# Changing an antibody Fv against the RNA-binding protein KhpA

The target is KhpA, an RNA-binding protein from the Terrabacteria group, and the sequence used here may be just one domain of it. The site spans helices, strands and adjoining loops, mixing hydrophobic side chains with charges of both signs.

Target sequence: MEQLISYIVKSLVDNPEKVEITTENESEKVVIVRVVVDPSDLGKVIGKGGKIANSIRTIIKSASAKSGRRFIVKISE

Starting Fv: VH: QVQLVQSGGGLVKPGGSLRLSCAASGFTFGLYDMSWIRQAPGKGLEWVSDIEASGGNPEYADFVKGRLTISRDNVKNSMYLHMNSLRVEDTAVYYCARGPQRFAVWGQGTLVTVSA VL: EIVMTQSPGTLSLSPGETATLSCRASQMGNSNLRAWYQQRRGQAPRLLIYGASRRATDTPDRFRGSGSGTDFILTISRLEPEDFAVYYCQYNYRLRWTFGQGTKLEIK

Modelled complex:
Amino acid sequence: MEQLISYIVKSLVDNPEKVEITTENESEKVVIVRVVVDPSDLGKVIGKGGKIANSIRTIIKSASAKSGRRFIVKISE
Amino acid sequence: QVQLVQSGGGLVKPGGSLRLSCAASGFTFGLYDMSWIRQAPGKGLEWVSDIEASGGNPEYADFVKGRLTISRDNVKNSMYLHMNSLRVEDTAVYYCARGPQRFAVWGQGTLVTVSA
Amino acid sequence: EIVMTQSPGTLSLSPGETATLSCRASQMGNSNLRAWYQQRRGQAPRLLIYGASRRATDTPDRFRGSGSGTDFILTISRLEPEDFAVYYCQYNYRLRWTFGQGTKLEIK
Repeated sequence: MEQLISYIVKSLVDNPEKVEITTENESEKVVIVRVVVDPSDLGKVIGKGGKIANSIRTIIKSASAKSGRRFIVKISE
Repeated sequence: QVQLVQSGGGLVKPGGSLRLSCAASGFTFGLYDMSWIRQAPGKGLEWVSDIEASGGNPEYADFVKGRLTISRDNVKNSMYLHMNSLRVEDTAVYYCARGPQRFAVWGQGTLVTVSA
Repeated sequence: EIVMTQSPGTLSLSPGETATLSCRASQMGNSNLRAWYQQRRGQAPRLLIYGASRRATDTPDRFRGSGSGTDFILTISRLEPEDFAVYYCQYNYRLRWTFGQGTKLEIK
């Protein structure tokens, strides 16, 4: 899942080398994925009204449906 | 200049309600998660609530127990804390802060006093 | 659930000295979410250190964050008069933000 999020985010930004991704378990079934991007790229990942970030979260929810785990994606600079 | 300006505090009796406001300027507000943090007189900092940039997925500290509600209006570049069923122990200075991951920008604080 | 314990509660030093402030978390968590804040009397807190050891904008290089596991250390070298304030550590564990109870750094 981390690799999928990394691929998507790096394709959206101008500074893919500055993308940092970490994961941690909130529980046995819930994973927190934290994405850090360059300040100049934050708007490209969040999008107007959060639309791009919500699309990313929808993709992750669909891709993780069979795992029985929920992924919470937090995006920041 | 990056700024958070707060308003809406005051004195209220137990069981009462208030709405705190936090107005942002100098940055693109809709790109950032926002938080409320409080500090009782003479005490330390206590996290209250988070809200995501889009206005979704609010989180609350356990002591809130449904009494406080965070919201935001990205057209007005503002965040709110709707406070209900207030108790004396809710007396504190309430700060808004820009997240996530760390609180890089803070408002000036708004005093809420709950007293009979 | 998670408890953050700062020590000492109060530290009395003179300008020019070095302060060492510690913070201990009761649970292992994400070290990238560790942060230190300064609060001067009558002011809002301000971010000093984040991401374990990264200095925030405008944080002097005499402020250094370190530590491993559950132990966080803030070292302030060559204390200036404006450094005498209250310091808070911050931690995030499972979407919960927790602050230490604070360390007051006061002039001797």

All structures and binding effects described here are computed, and none has been measured. Antibody residues carry HC or LC for the heavy or light chain, and the rest belong to the target. Numbering is sequential along each chain.

At the outset, the HC loops reach helical residues Leu42, Gly43, Ile46 and Arg57, along with Lys74, Ser76 and Glu77 near the target's C terminus. The LC loops meet the strands at Glu26, Ile32, Arg34 and Lys74. Each mutant is made from, and compared with, the best design so far, called the template.

## 1. HC glycine 30 to aspartate and HC tyrosine 32 to proline

In CDR-H1, HC Gly30 grazes Ile46, while HC Tyr32 lies against Leu42 and hydrogen-bonds to Glu77. With aspartate and proline in their places, the mutant ranks worse and is dropped.

HC Asp30 reaches Lys48 and bonds to the Gly49 backbone, but HC Pro32 makes no lasting contact. HC Leu31 also loses Leu42, and HC Arg98 its salt bridge to Glu77. Removing the tyrosine is the likely cost, though the two changes are not separated.

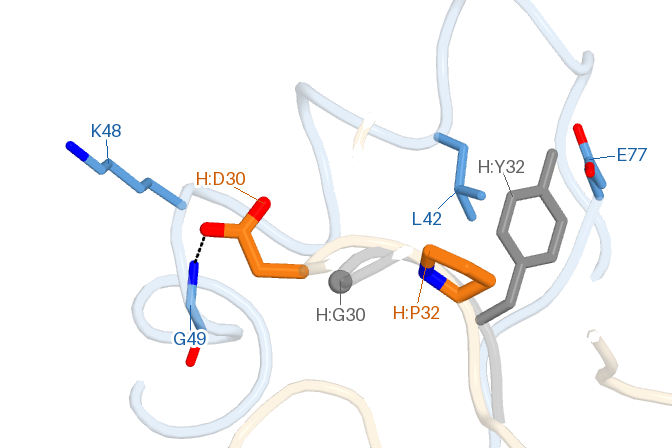
HC glycine 30 to aspartate and HC tyrosine 32 to proline, with old side chains gray, new ones orange, and target Leu42, Lys48, Gly49 and Glu77 blue. In every panel, a dashed line is a polar contact in that particular model; only those that persist from model to model count as bonds in the text.

## 2. HC glycine 56 to aspartate

HC Gly56, in CDR-H2, has no persistent target partner. Aspartate ranks about the same, so the template stays. Its new hydrogen bond to Asn54 may only repay the cost of stripping water from the carboxylate.

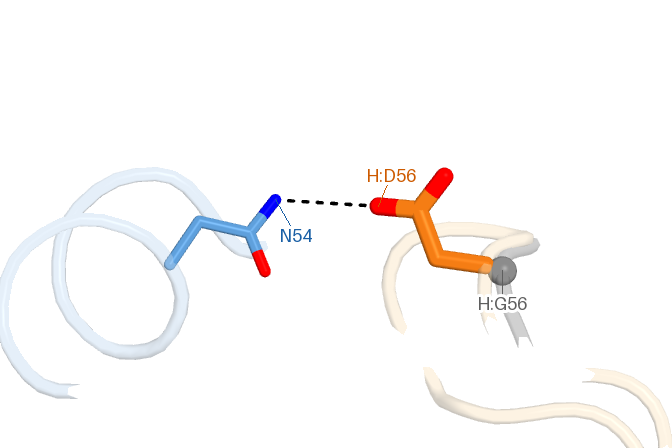
HC glycine 56 to aspartate, with target Asn54.

## 3. HC aspartate 33 to glutamate

HC Asp33, in CDR-H1, only brushes Lys74. Lengthening it to glutamate leaves predicted binding essentially unchanged, and aspartate is retained. HC Glu33 forms a salt bridge with Lys74, but LC Arg94 loses its hydrogen bond to the Glu26 backbone, perhaps cancelling the gain.

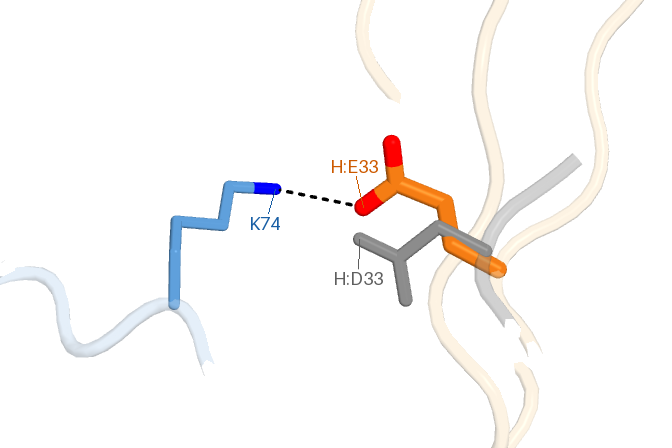
HC aspartate 33 to glutamate, with target Lys74.

## 4. LC arginine 94 to asparagine

LC Arg94, in CDR-L3, rests on Glu26 and bonds to its backbone. The asparagine mutant ranks roughly level and is not kept. It still touches Glu26, without the bond. LC Leu95 gains Ile72 while HC Arg98 loses its bridge to Glu77, apparently an even trade.

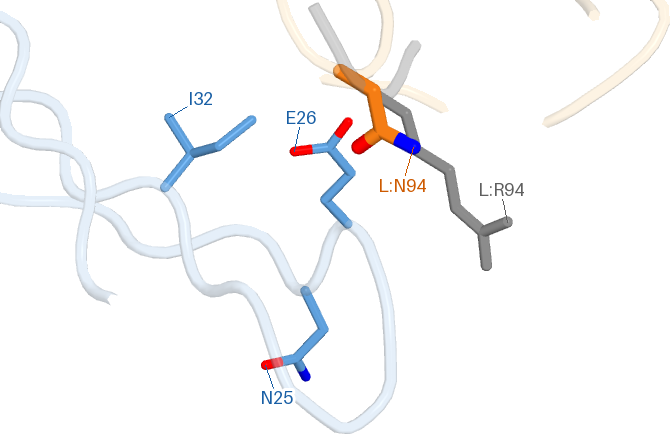
LC arginine 94 to asparagine, with target Asn25, Glu26 and Ile32.

## 5. LC arginine 54 to lysine

LC Arg54, in CDR-L2, makes no sustained contact. Lysine is computed to be about neutral, and the template stands. It keeps the charge and merely skims Glu20, probably too little to matter.

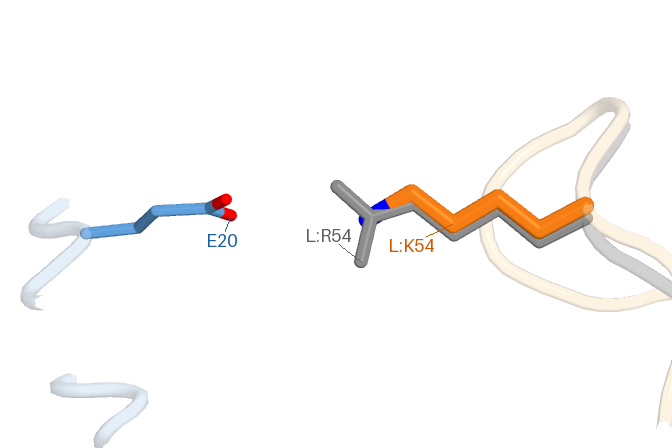
LC arginine 54 to lysine, with target Glu20.

## 6. HC leucine 31 to tyrosine

HC Leu31, in CDR-H1, covers Leu42, Gly43 and Ile46. The tyrosine mutant is predicted to bind more tightly and becomes the template.

HC Tyr31 touches the same three residues, so any advantage presumably lies in the fit. A glycine leaves a shallow hollow on a helix, which a broad, flat ring may cover better than a branched leucine.

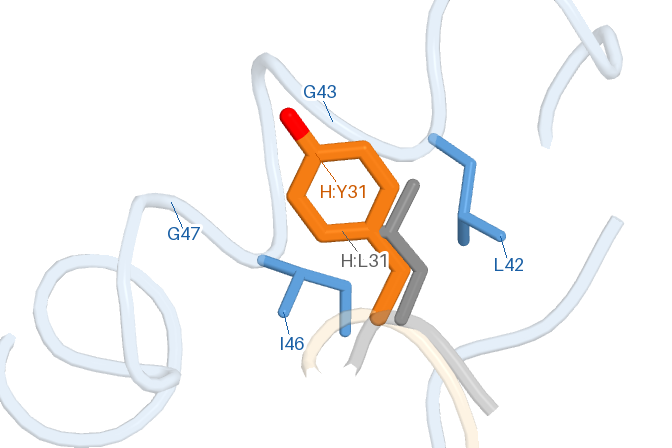
HC leucine 31 to tyrosine, with target Leu42, Gly43, Ile46 and Gly47.

## 7. HC asparagine 57 to tyrosine

HC Asn57, in CDR-H2, makes glancing contact with Arg70. Tyrosine ranks lower and is set aside. The ring only brushes Arg70 and Lys74, and these contacts do not explain the decline.

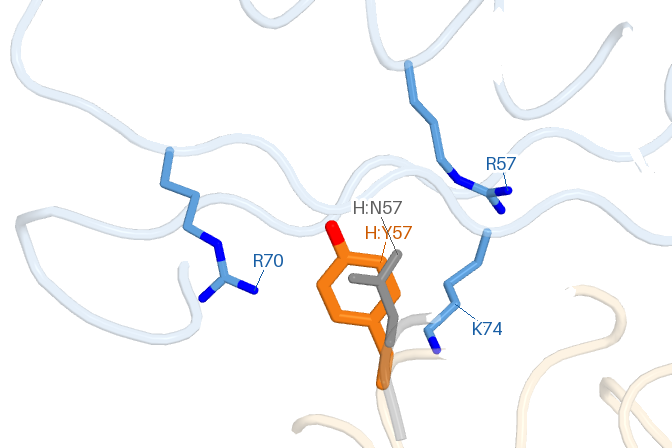
HC asparagine 57 to tyrosine, with target Arg57, Arg70 and Lys74.

## 8. LC leucine 33 to aspartate

LC Leu33, in CDR-L1, leans on Arg34. With aspartate the modelled interface deteriorates, so leucine stays.

Despite their opposite charges, LC Asp33 hardly reaches Arg34, and a new salt bridge from LC Arg54 to Glu20 does not compensate. Arginine offers nonpolar surface as well as charge, and this position seems better placed to use that surface.

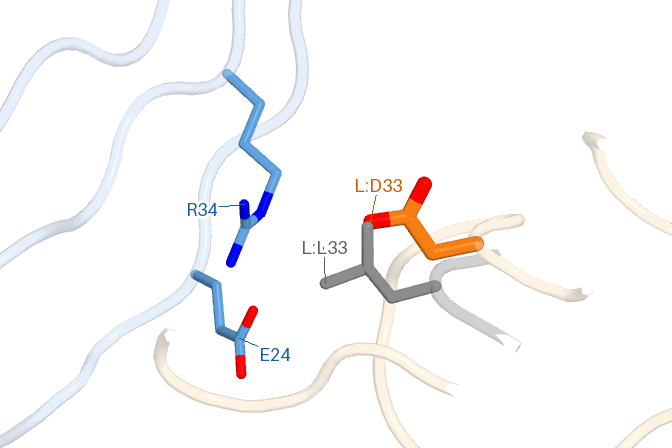
LC leucine 33 to aspartate, with target Glu24 and Arg34.

## 9. LC asparagine 92 to glutamine and LC arginine 94 to glycine

In the template's CDR-L3, LC Asn92 hydrogen-bonds to Arg34 and LC Arg94 lies against Glu26. The double mutant ranks higher, and both changes are carried forward.

LC Gln92 keeps the bond to Arg34, while the LC Gly94 backbone bonds to Glu24 and Arg34. Glycine may let the loop settle against the strands, although this mutant alone cannot divide the credit.

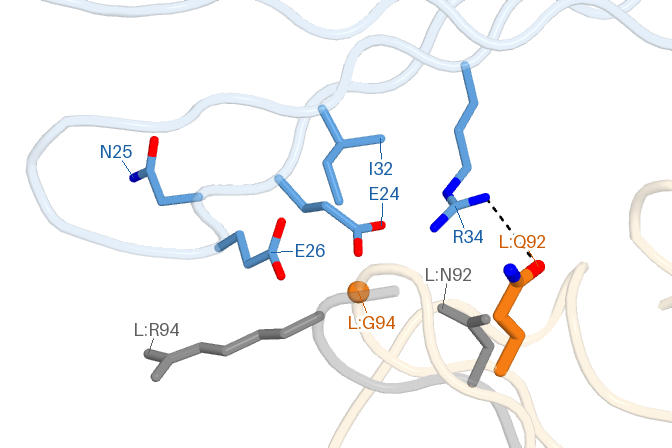
LC asparagine 92 to glutamine and LC arginine 94 to glycine, with target Glu24, Asn25, Glu26, Ile32 and Arg34.

## 10. LC leucine 33 to valine and LC tyrosine 93 to threonine

LC Leu33 sits against Arg34, and LC Tyr93, in CDR-L3, grazes Glu24. Shrinking them to valine and threonine is computed to be unfavorable, and neither change is kept. Both contacts persist, leaving the cause unclear; the smaller side chains may bury less surface or support their loops less well.

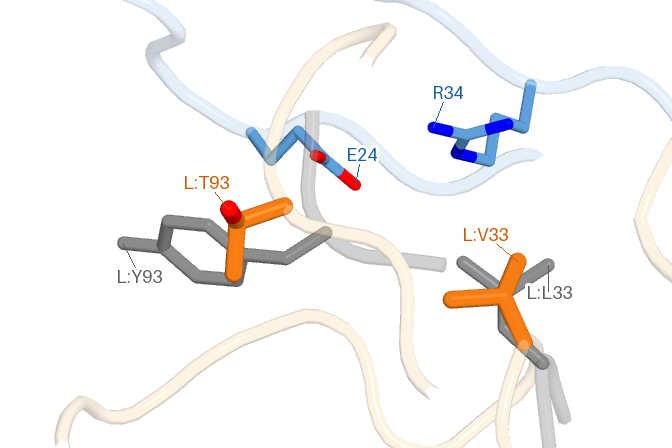
LC leucine 33 to valine and LC tyrosine 93 to threonine, with target Glu24 and Arg34.

## 11. LC tryptophan 97 to tyrosine

LC Trp97, in CDR-L3, has no stable contact with the target. With tyrosine the modelled interface improves, giving a new template.

LC Tyr97 has no such contact either, but LC Leu95 recovers the packing against Lys74 seen in the starting design. The effect is probably indirect, with the smaller ring letting the loop adjust.

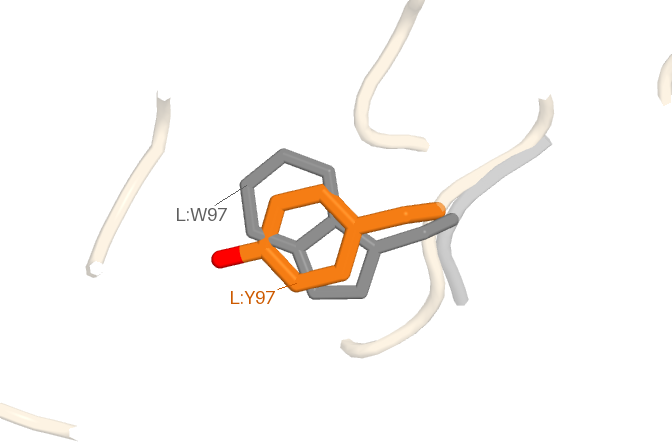
LC tryptophan 97 to tyrosine, with no target residue near enough to draw.

## 12. HC aspartate 33 to tyrosine

In the current template, HC Asp33 forms a salt bridge with Lys74. The tyrosine mutant is predicted to bind more weakly and is discarded.

HC Tyr33 lies along Lys74 and hydrogen-bonds to Arg57. Lys74 gains a bridge to HC Asp50 but loses those to HC Asp33 and HC Glu52, suggesting that the original pair of carboxylates suits it better.

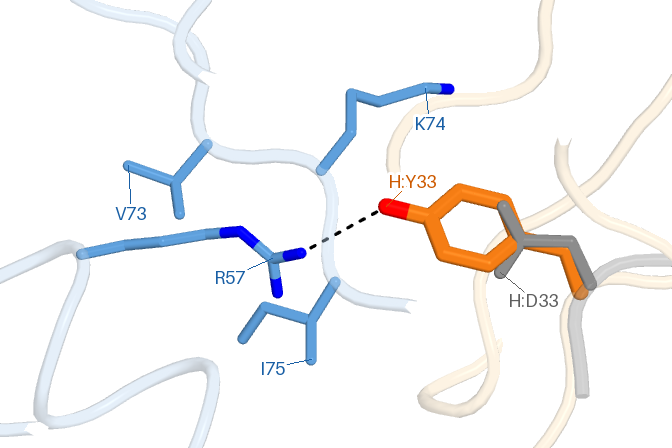
HC aspartate 33 to tyrosine, with target Arg57, Val73, Lys74 and Ile75.

## 13. HC aspartate 33 to tryptophan

Tryptophan now replaces the same partner of Lys74, HC Asp33. This mutant ranks far worse, and aspartate remains.

The indole contacts Lys74, which again trades HC Glu52 for HC Asp50. LC Leu95 also leaves Lys74 and engages Glu26. The bulkier ring probably adds disruption of CDR-L3 to the loss of charge.

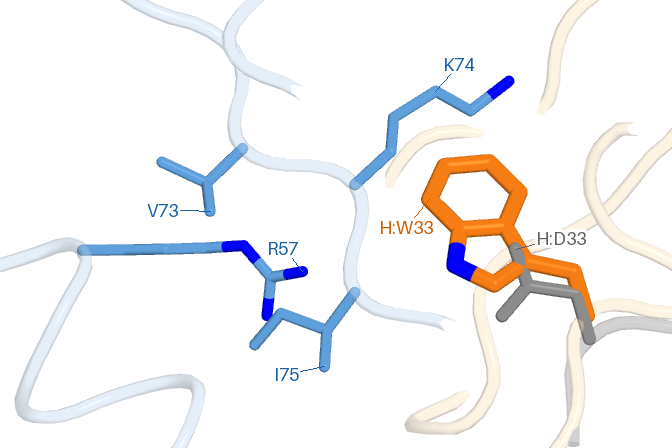
HC aspartate 33 to tryptophan, with target Arg57, Val73, Lys74 and Ile75.

## 14. HC tyrosine 31 to serine

HC Tyr31 spans Leu42, Gly43 and Ile46. With serine, the Fv is predicted to bind much more weakly, so tyrosine stays. HC Ser31 touches only Leu42. Tyrosine above leucine, with serine far below tyrosine, fits a need to cover this hydrophobic patch, which a hydroxyl alone cannot do.

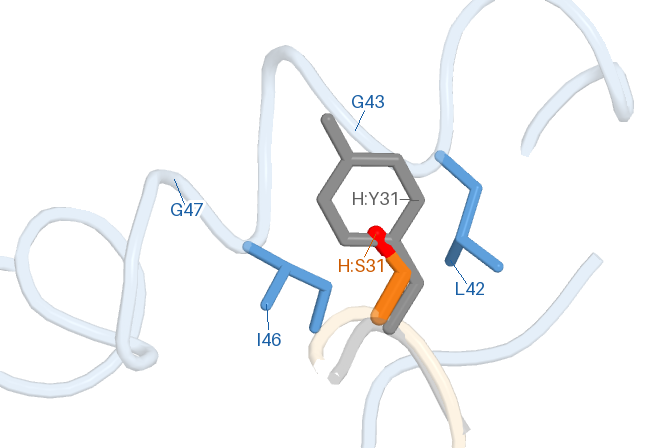
HC tyrosine 31 to serine, with target Leu42, Gly43, Ile46 and Gly47.

## 15. HC alanine 53 to proline

HC Ala53, in CDR-H2, does not consistently touch the target. Proline is computed to be favorable and enters the template.

Its ring meets Ile46, HC Tyr31 extends to Gly47, and HC Ser54 hydrogen-bonds to target Asn54. Proline plausibly adds nonpolar contact while holding the loop in a suitable shape.

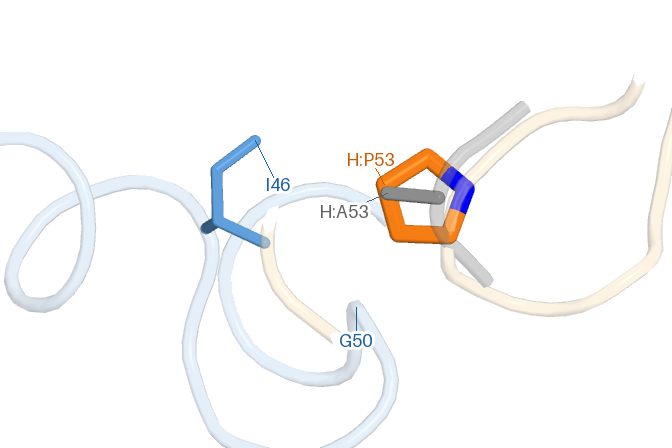
HC alanine 53 to proline, with target Ile46 and Gly50.

## 16. LC glutamine 92 to asparagine

LC Gln92 hydrogen-bonds to Arg34, and this change restores the starting residue while keeping LC Gly94. The mutant ranks lower, so glutamine is retained.

One methylene shorter, LC Asn92 scarcely touches Arg34. Asparagine makes the bond in the starting design, so glutamine's reach appears to matter in the altered loop.

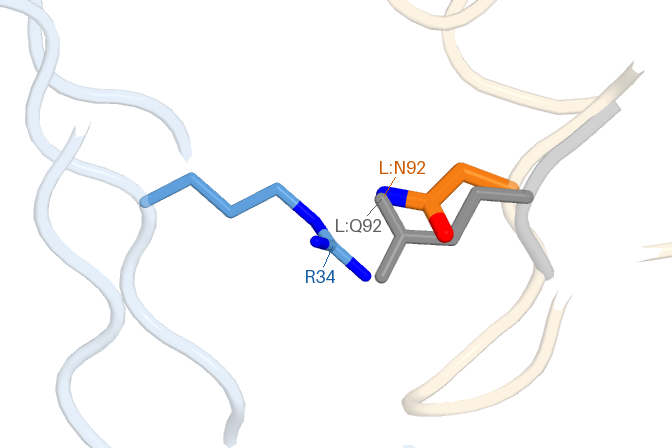
LC glutamine 92 to asparagine, with target Arg34.

## 17. HC aspartate 33 to tyrosine

HC Asp33, still bridged to Lys74, is changed to tyrosine with HC Pro53 now present. The modelled interface deteriorates, and the template stands.

As in mutant 12, the tyrosine bonds to Arg57 and rests on Lys74, which swaps HC Glu52 for HC Asp50. LC Gln92 gains packing against Arg34, but HC Ser54 loses its bond to target Asn54 and HC Gln101 its packing against Ser76. The lost charge pairing again seems the likeliest cause.

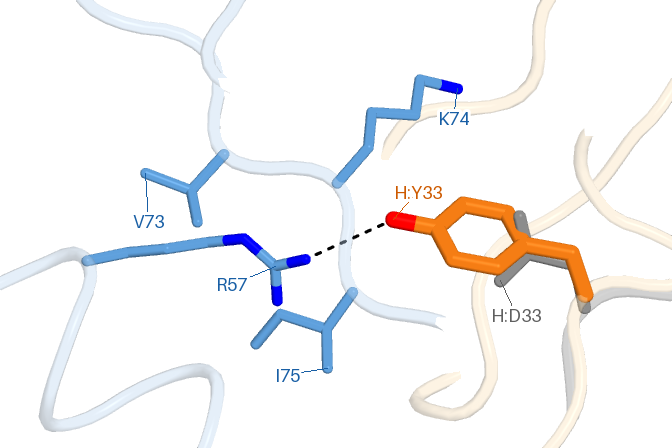
HC aspartate 33 to tyrosine, with target Arg57, Val73, Lys74 and Ile75.

## The resulting design and what KhpA asks of a binder

The best design is mutant 15, carrying HC Tyr31, HC Pro53, LC Gln92, LC Gly94 and LC Tyr97. It ranks far better than the start, and its interface is predicted with confidence.

Final Fv: VH: QVQLVQSGGGLVKPGGSLRLSCAASGFTFGYYDMSWIRQAPGKGLEWVSDIEPSGGNPEYADFVKGRLTISRDNVKNSMYLHMNSLRVEDTAVYYCARGPQRFAVWGQGTLVTVSA VL: EIVMTQSPGTLSLSPGETATLSCRASQMGNSNLRAWYQQRRGQAPRLLIYGASRRATDTPDRFRGSGSGTDFILTISRLEPEDFAVYYCQYQYGLRYTFGQGTKLEIK

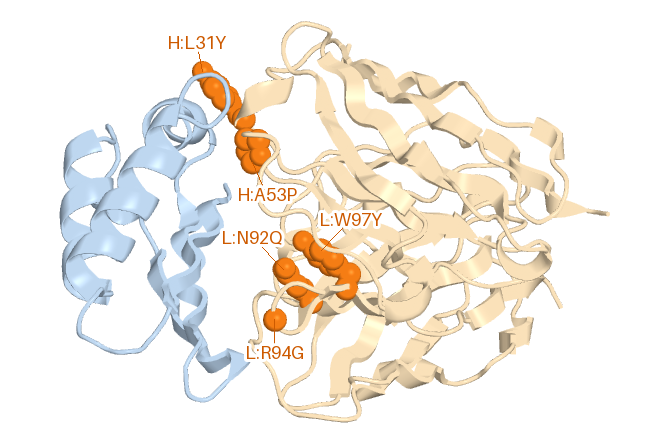
The whole final complex, with the target pale blue, the Fv pale orange and side chains that differ from the start as orange spheres.

On the helical patch around Leu42, Gly43 and Ile46, the predictions favor broad nonpolar cover from an aromatic ring at HC 31 and proline at HC 53. At Lys74 they favor acids: HC Asp33, where glutamate does about as well in the starting design, and HC Glu52, which also pairs with Arg57. Ser76 and Glu77 are held by HC Tyr32 and by HC Arg98, HC Pro100, HC Gln101 and HC Arg102 of CDR-H3, though none of these is tested alone.

On the strands, the favored arrangement surrounds Arg34 with leucine at LC 33, the longer amide at LC 92 and the backbone of LC Gly94. LC Leu95 covers Ile32, Ile72 and Lys74, apparently helped by tyrosine at LC 97.

The predictions argue against a small polar residue at HC 31, aromatic rings at HC 33, tyrosine at HC 57 and aspartate at LC 33, and also against the paired changes of mutants 1 and 10. An extra hydrogen bond or salt bridge does not by itself ensure a higher rank, so each is best weighed against the contacts it displaces.